# Design review: a minibinder against a nucleotidyltransferase family protein

The starting design is a 70-residue minibinder, modelled with its first strand lying along a strand of the target, a nucleotidyltransferase family protein. All structures and effects here are computational predictions, with no experimental confirmation.

Target sequence: MSHVPPALFVALTELVPELHVHCAEPWCLIGSAGALLLGADVGVADVDVLVSRADADVLMTRWADRRDASHAPADGDRFRSHFARFRFPGLPVEVMGGLELDAGEGWQPVSPGKLVLVGLQGLAVPVPALDEQIRIFESFGRDKDRARAAALRKLRQPPSVLPIVSSS

Starting design: MDPDEPEIEEVKFWFESEDGEFVFLVFGPDATEEEFDEIFDQLPPKQKEPFLRFVRAVRRILRRFRRRRR

Co-folded model of the target and the binder:
């Protein structure tokens, strides 16, 4: 708990069970929350959720009373998705259904191939694997994204203690 | 490989050591019940119930991923 800010924990406690119940397809947390959950020293002001386009539509219906309809996504010339921002306790939640990036060669899906399930108390939170998150932040390319990628690169050094690693 | 289907590379649990330091307990994607039980027995009492809820959630998620791959 000492690494995870209380506001983030409060938000995830309400958010994560809803996502596991209502999303039919794989989902994950990206952005600063995804990085922080892997142990990166980054600040988190909102929770970014990557879902399928279809699941975003389900969530928009289910969470209609939470919707912050006045908020629009930034950088619409480089990013597109089925987007909505929702009020949650602790931190706001942004849902991006079928997120795509145009980094100069046309629209490409932001689709992590590898996930890590992070346990936070009783929650199981999927985030992109370390090298996937670094690749995604570097493709986004803003100063804040490069800083987050740098914070994640520091984690490539082995921790001093790894209590258990399972292989089968 | 199905390019639209992500795979689970790792399962990590945030563990607080006796010194109050925060570390990960790391499991492979094919972690067995015996591997989870071994860790459970070693956990401080305050972390046992959260760990069981986490393991239950992980098993449900991993079953869904295995069904999609078949």
């Amino acid at each position: 708990m000492s690494h995870v800010p209380p506001a983030l924990f409060v938000a995830l406690t309400e958010l994560v069970p809803e996502l596991h119940v209502h999303c039919a397809e794989p989902w994950c947390l990206i952005g600063s929350a995804g990085a922080l959950l892997l142990g990166a020293d980054v600040g988190v002001a909102d929770v970014d959720v990557l879902v399928s386009r279809a699941d975003a539509d389900v969530l928009m219906t289910r969470w209609a009373d939470r919707r912050d309809a006045s908020h629009a996504p930034a950088d619409g010339d480089r990013f597109r998705s089925h987007f909505a921002r929702f009020r949650f306790p602790g931190l706001p939640v942004e849902v991006m259904g079928g997120l795509e990036l145009d980094a100069g060669e046309g629209w490409q899906p932001v689709s992590p191939g590898k996930l890590v399930l992070v346990g936070l108390q009783g929650l199981a939170v999927p985030v992109p694997a370390l090298d996937e998150q670094i690749r995604i932040f570097e493709s986004f390319g803003r100063d804040k994204d490069r800083a987050r990628a740098a914070a994640l690169r520091k984690l490539r050094q082995p921790p001093s203690v790894l209590p258990i690693v399972s292989s089968s | 490989m199905d390019p639209d289907e992500p795979e689970i590379e790792e399962v990590k649990f945030w563990f607080e050591s006796e010194d109050g330091e925060f570390v990960f307990l790391v499991f492979g994607p094919d972690a067995t019940e015996e591997e989870f039980d071994e860790i459970f027995d070693q956990l401080p009492p305050k972390q046992k119930e959260p760990f069981l809820r986490f393991v239950r959630a992980v098993r449900r998620i991993l079953r869904r991923f295995r069904r999609r791959r078949r």

Binder residues 7 to 14 form backbone hydrogen bonds along the target from Gly113 to Gly119. The binder's second helix lies alongside, with Phe54, Val58 and Ile61 covering the area around target Leu117, while Phe65 and Arg68 reach the target loop at Pro26. Each design is compared with the reference, the best so far, initially this one.

## M1F

Should the binder carry M1F, its predicted affinity falls. Binder Met1 has no stable contact, whereas the phenylalanine meets target Pro112. Binder Glu9 gains target Ala129, but binder Pro6 loses target Gly113. This exchange does not clearly explain the decline, and the reference stands.

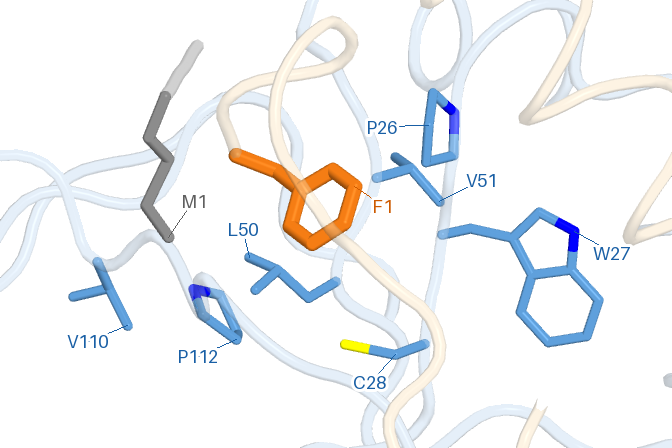
M1F near target Pro26, Val51 and Pro112, with the old binder overlaid on the new pose, the old side chain gray, the new orange and target residues blue. These views use one predicted model apiece and draw its polar contacts as dashes; the text goes by what most predictions agree on, which may be fewer bonds.

## E7D and K12R

Together, E7D and K12R impair predicted binding and are dropped. Binder Asp7 keeps the backbone bonds to target Gly113 and Leu115. Binder Arg12 retains the lysine's contacts and adds a hydrogen bond to the backbone of target Leu38. No contact is lost, so the cause is unclear.

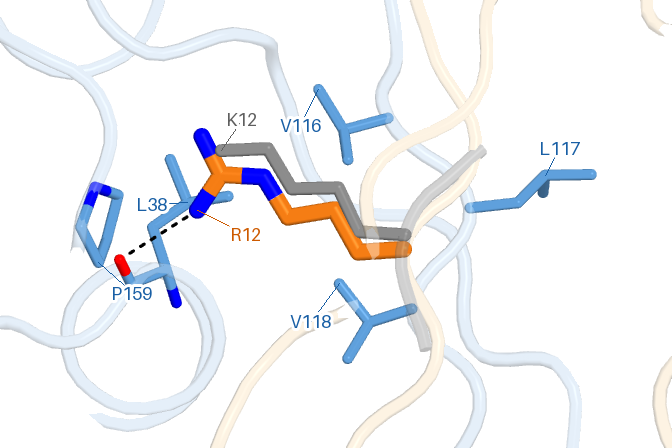
K12R beside target Leu38, Val116 and Val118.

## P6H

For P6H, the predicted call is sharply reduced binding. Binder Pro6 nestles among target Pro26, Gly113 and Leu115; with histidine, the binder cannot be placed reliably. A polar aromatic ring may fit poorly in this largely nonpolar spot. The reference keeps proline.

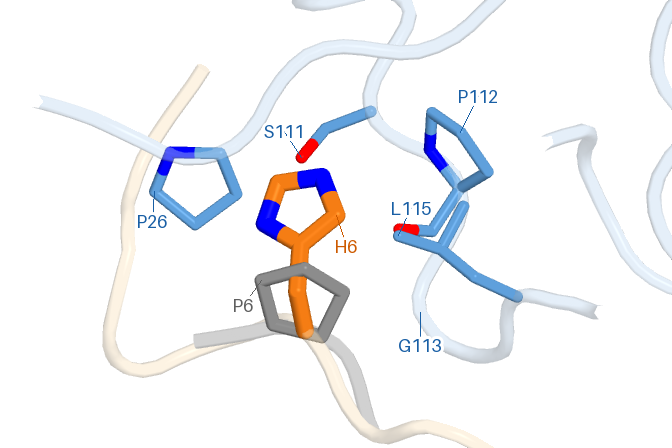
P6H with target Pro26, Gly113 and Leu115.

## F24L, R64K and R68A

Predicted affinity after F24L, R64K and R68A is greatly reduced, and the set is discarded. Binder residue 24 leaves target Leu38 and only grazes Pro159. Binder Lys64 bonds to the backbone of target Cys23 but no longer Ala24, and binder Ala68 gives up the arginine's hold on target Ala24, Glu25 and Pro26. Losing the arginines' reach and hydrogen bonding plausibly loosens the helix, though no mutation is isolated.

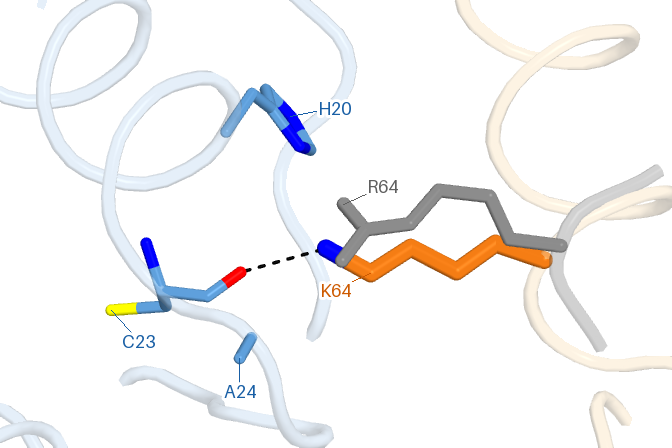
R64K near target His20, Cys23 and Ala24.

## V11A

Introduced into this binder, V11A is a predicted setback. Binder Val11 rests against target Leu117, which alanine hardly reaches. The pose shifts, separating binder Pro6 from target Gly113 and binder Phe24 from target Leu38. Valine, which favors strands, may help hold the binding edge in position, and it stays.

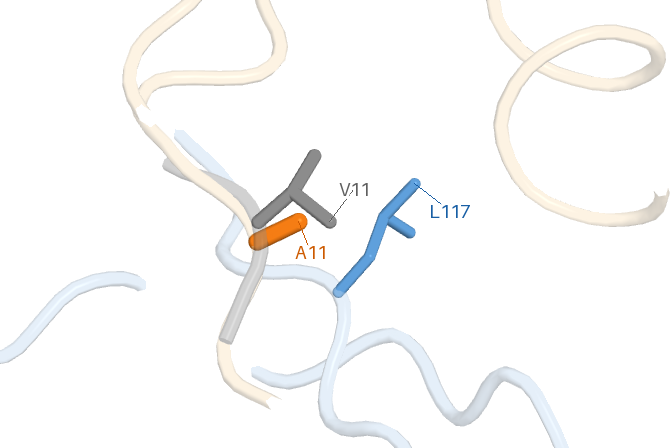
V11A beside target Leu117.

## V23S, F36L and F65Y

Should the binder carry V23S, F36L and F65Y, its predicted affinity rises, making this the new reference. Binder positions 23 and 36 make no lasting target contact before or after. Binder Tyr65 keeps target Pro26 and adds Leu115, a nonpolar pairing suited to an aromatic ring.

Elsewhere, binder Phe54 gains target Val118, and binder Lys12 trades target Val116 for a backbone bond at Leu38. Binder Val11 and Phe24 lose target Leu117 and Leu38, respectively. Tyrosine offers the most direct explanation, but the credit belongs to the set.

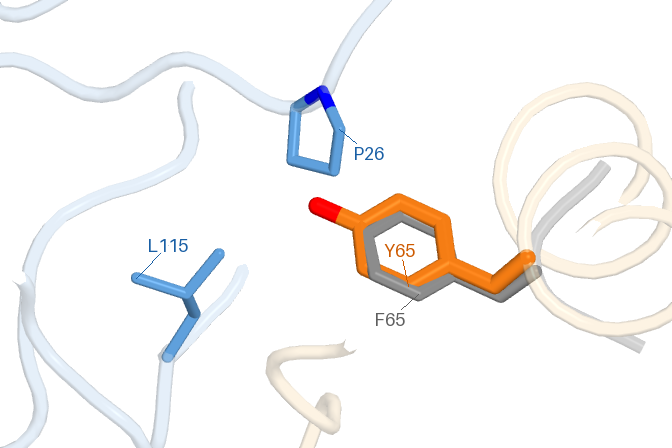
F65Y with target Pro26 and Leu115.

## F13G and L25M

Combined, F13G and L25M severely impair predicted binding and are not kept. Binder Phe13 covers target Gly119, which the replacement glycine only brushes; binder residue 25 stays off the target. Binder Trp14 gains packing with target Leu37, while binder Pro50 loses target Gln121. Glycine may both leave a gap and loosen the strand, although L25M could also disturb the fold.

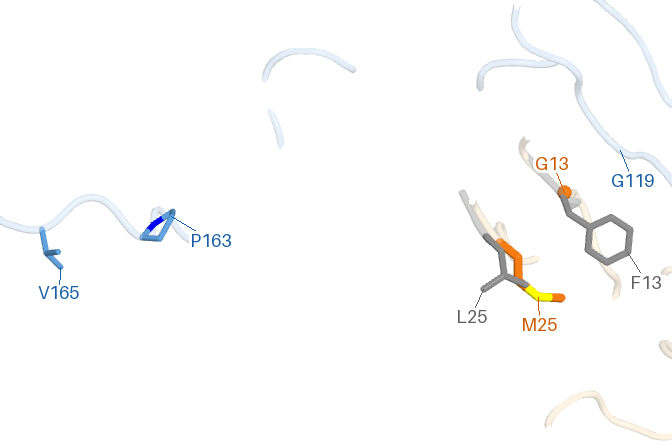
L25M and F13G with target Gly119, Pro163 and Val165.

## E10M and G28I

The prediction for E10M with G28I is much weaker binding, so the reference holds. Binder Met10 preserves the contact with target Val116 and the backbone bond to Leu117, and adds Pro159. Binder residue 28 has no persistent contact in either form. The contacts do not explain the loss; removing a charge or crowding a glycine loop might.

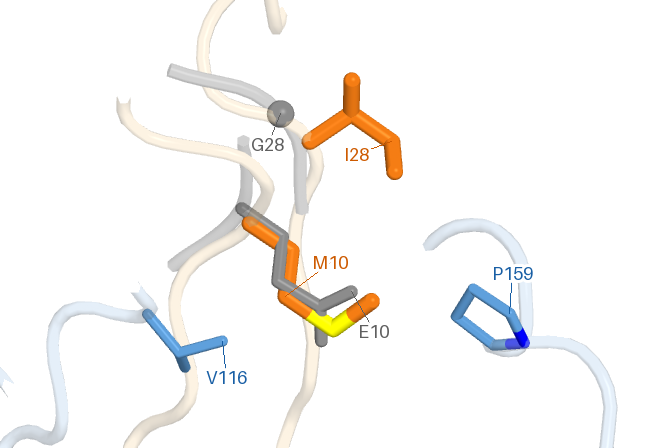
E10M and G28I with target Val116 and Pro159.

## M1F with Ser23, Leu36 and Tyr65 in place

Predicted affinity after M1F is improved here, and this becomes the reference. Where methionine has no stable partner, binder Phe1 settles against target Pro26, Trp27, Leu50, Val51, Ser111 and Pro112, and forms a backbone bond with Val51. The ring appears to find a mostly hydrophobic site that it largely misses in the starting design, so the mutation's value depends on its background.

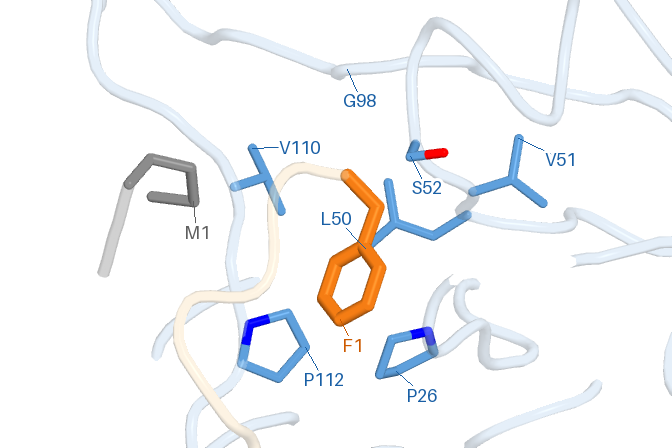
M1F near target Pro26, Leu50, Val51 and Pro112, with the old binder overlaid on the new pose.

## F1W, K12Y and R64Q

Introduced together, F1W, K12Y and R64Q are a major predicted setback and are dropped. Binder Trp1 gains target Cys28 but loses Trp27, Val51 and Ser111, perhaps being too bulky to sit like phenylalanine. Binder Tyr12 keeps the strand pairing and leans on target Leu38, Val116 and Val118, without lysine's hydrogen bond to Leu38. Binder Gln64 loses the bond that arginine makes in this reference to the backbone of target His20, and binder Arg68's salt bridge with target Glu25 disappears. Any of these could contribute.

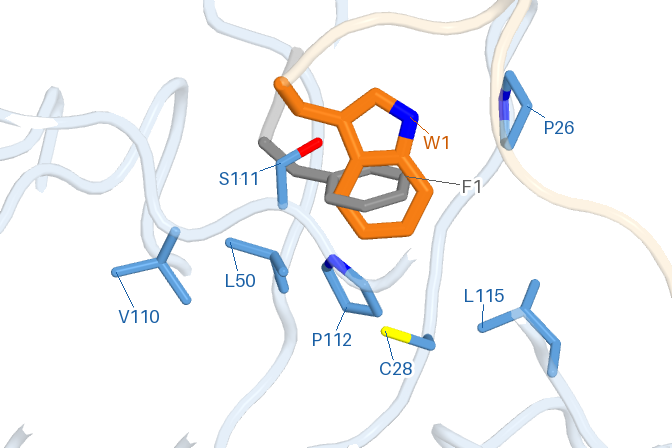
F1W among target Pro26, Cys28, Leu50 and Pro112.

## E9V, E10V and I61V

Should the binder carry E9V, E10V and I61V, its predicted affinity falls steeply, leaving the reference in place. Binder Val9 and Val10 retain the glutamates' contacts along target Lys114 to Leu117, but remove negative charge near Lys114. The shorter binder Val61 keeps target Leu117 and loses His20, while binder Trp14 loses target Leu120. Charge and packing may both matter.

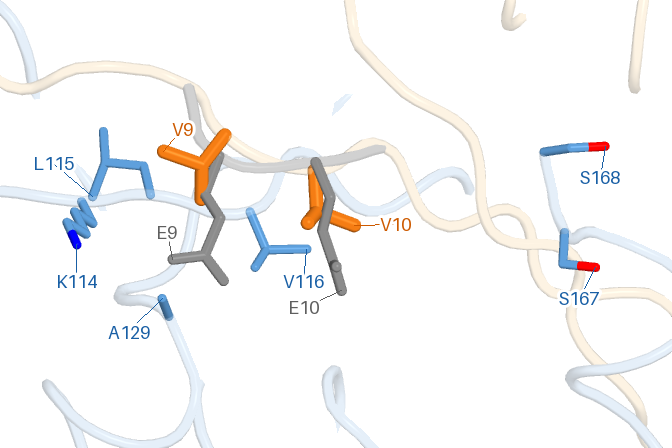
E10V and E9V along target Lys114, Leu115 and Val116.

## F1L and E10W

F1L with E10W strongly impairs predicted binding and is discarded. Binder Leu1 leaves the phenylalanine's site and meets only target Gly113. Binder Trp10 keeps its backbone bond but swaps target Val116 for Ile164. Binder Val26 and Phe27 engage target Val165, while binder Glu9 loses target Lys114 and binder Tyr65 loses target Leu115. Contacts near the target's C-terminus seem a poor substitute for those given up.

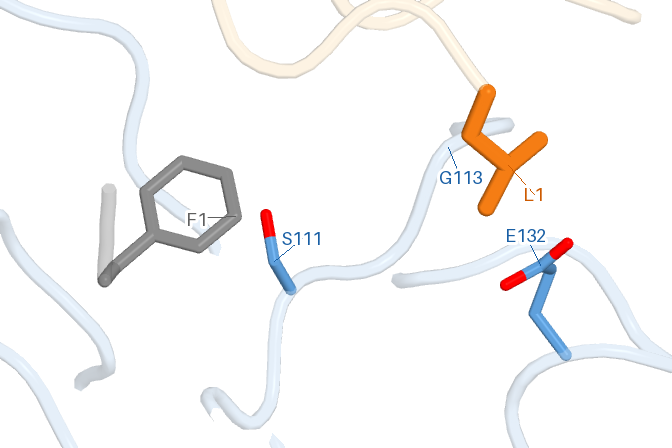
F1L near target Ser111, Gly113 and Glu132, with the old binder overlaid on the new pose.

## P6L

For P6L, the predicted call is essentially unchanged binding. Like proline in this reference, binder Leu6 touches target Pro26 and Leu115, with minor rearrangements elsewhere. Set beside histidine, this suggests that nonpolar character matters more than the proline ring. Proline is retained.

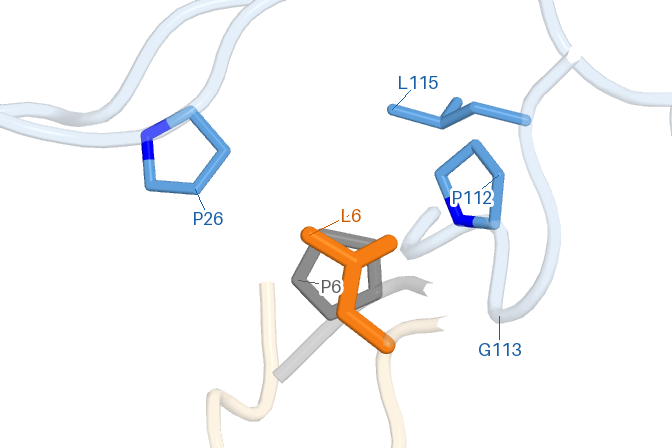
P6L with target Pro26, Pro112 and Leu115.

## F24L and V58M

Predicted affinity after F24L and V58M is improved, and both enter the reference. Binder residue 24 remains marginal, skimming target Leu38 instead of Val165. Binder Met58 meets target Leu117 as valine does, and binder Phe54 now joins it. Binder Lys12 regains target Val116 but loses its bond to Leu38; binder Phe1 and Ile8 lose target Trp27 and Leu115, respectively. Flexible methionine may fill the space around Leu117 better, though it is not tested alone.

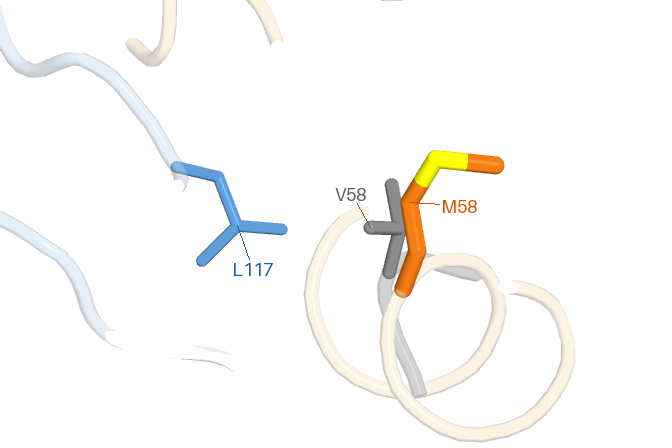
V58M beside target Leu117.

## K12I

Introduced into this binder, K12I is predicted to be neutral. Binder Ile12 keeps target Val116 and the backbone bonds to Leu117 and Gly119, and adds Val118. Lysine's charge seems dispensable here, but the extra hydrophobic contact brings no evident gain, so lysine stays.

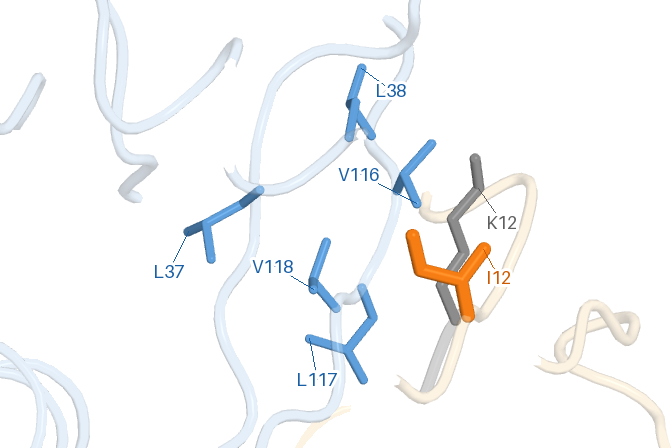
K12I with target Leu38, Val116 and Val118.

## D2N, E5D and Q42S

Should the binder carry D2N, E5D and Q42S, its predicted affinity holds steady. None of the original residues consistently touches the target, and among the replacements only binder Asn2 does, through a backbone hydrogen bond with target Ser111. These positions appear peripheral, and the reference is unchanged.

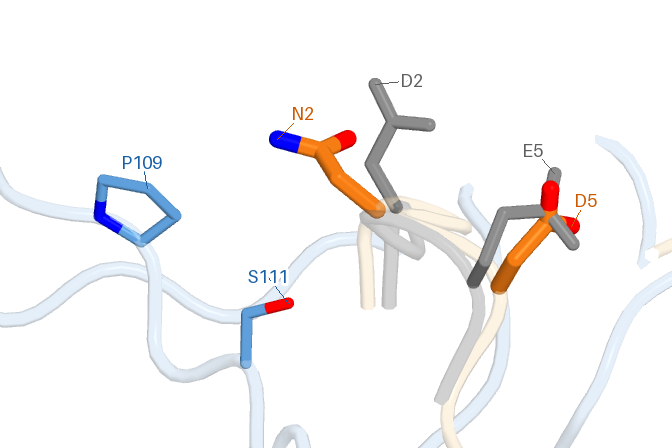
D2N and E5D near target Pro109 and Ser111.

## P6L and R53A

P6L paired with R53A impairs predicted binding and is not adopted. Binder Leu6 preserves proline's contacts with target Pro26, Gly113 and Leu115. Binder Arg53 lightly touches target Gln121 and Gly122, and alanine only the latter. Binder Ile8 loses target Leu117, despite gains at target Trp27 and Val165 by other residues. Suspicion falls on R53A, but P6L's neutral result comes from an earlier reference.

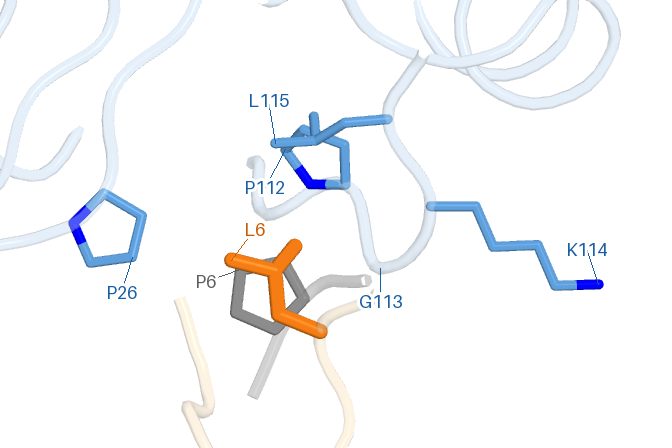
P6L with target Pro26, Gly113 and Leu115.

## D2A and K12P

The prediction for D2A with K12P is far weaker binding, and the reference stands. No dependable pose emerges. Binder Asp2 has no regular contact to lose, whereas binder Lys12 pairs with the backbone of target Leu117 and Gly119. Proline lacks the amide hydrogen for full strand pairing, making K12P the likelier cause.

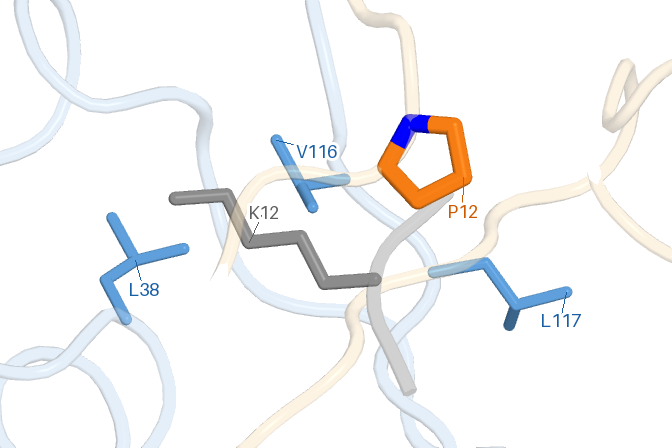
K12P near target Leu38, Val116 and Leu117, with the variant overlaid on the earlier design's pose.

## What the target wants from a binder

The best design carries M1F, V23S, F24L, F36L, V58M and F65Y. It has a confidently modelled interface and is predicted to bind far better than the start.

Final design: FDPDEPEIEEVKFWFESEDGEFSLLVFGPDATEEELDEIFDQLPPKQKEPFLRFVRAMRRILRRYRRRRR

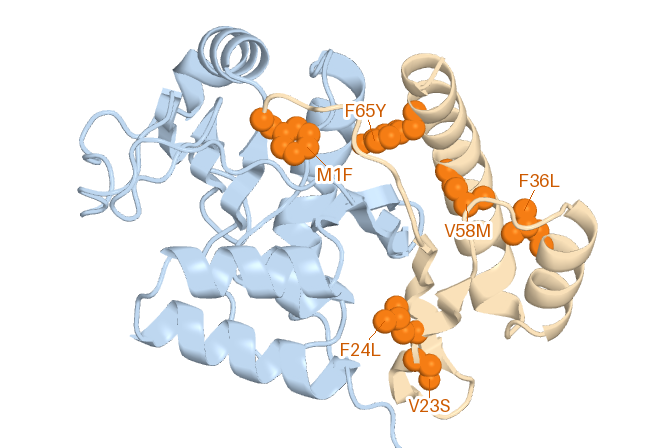
The final complex, with the target pale blue, the binder pale orange and side chains that differ from the start as orange spheres.

The predictions favor an unbroken binder strand paired with target Gly113 to Gly119. They support valine at binder position 11 and aromatic Phe13 and Trp14 near target Gly119. Position 12 accepts lysine or isoleucine. Glu10 is worth keeping, since every design replacing it fares much worse, though always with other mutations present.

On the helix, they favor hydrophobic Phe54, Met58 and Ile61 around target Leu117, and Tyr65 across target Pro26 and Leu115. Binder Arg64 and Arg68 supply long polar side chains for the target's Cys23 and Ala24 backbone and Glu25 carboxylate. Binder position 6 suits proline or leucine. Phenylalanine helps at position 1 only in a suitable background, and in the final model it touches just target Ser111 and Pro112.

The predictions argue against histidine at binder position 6 and alanine at 11 and, less directly, against glycine or proline in the pairing strand and replacing the helix arginines. Extra contacts toward the target's C-terminus are no reason by themselves to keep a mutation.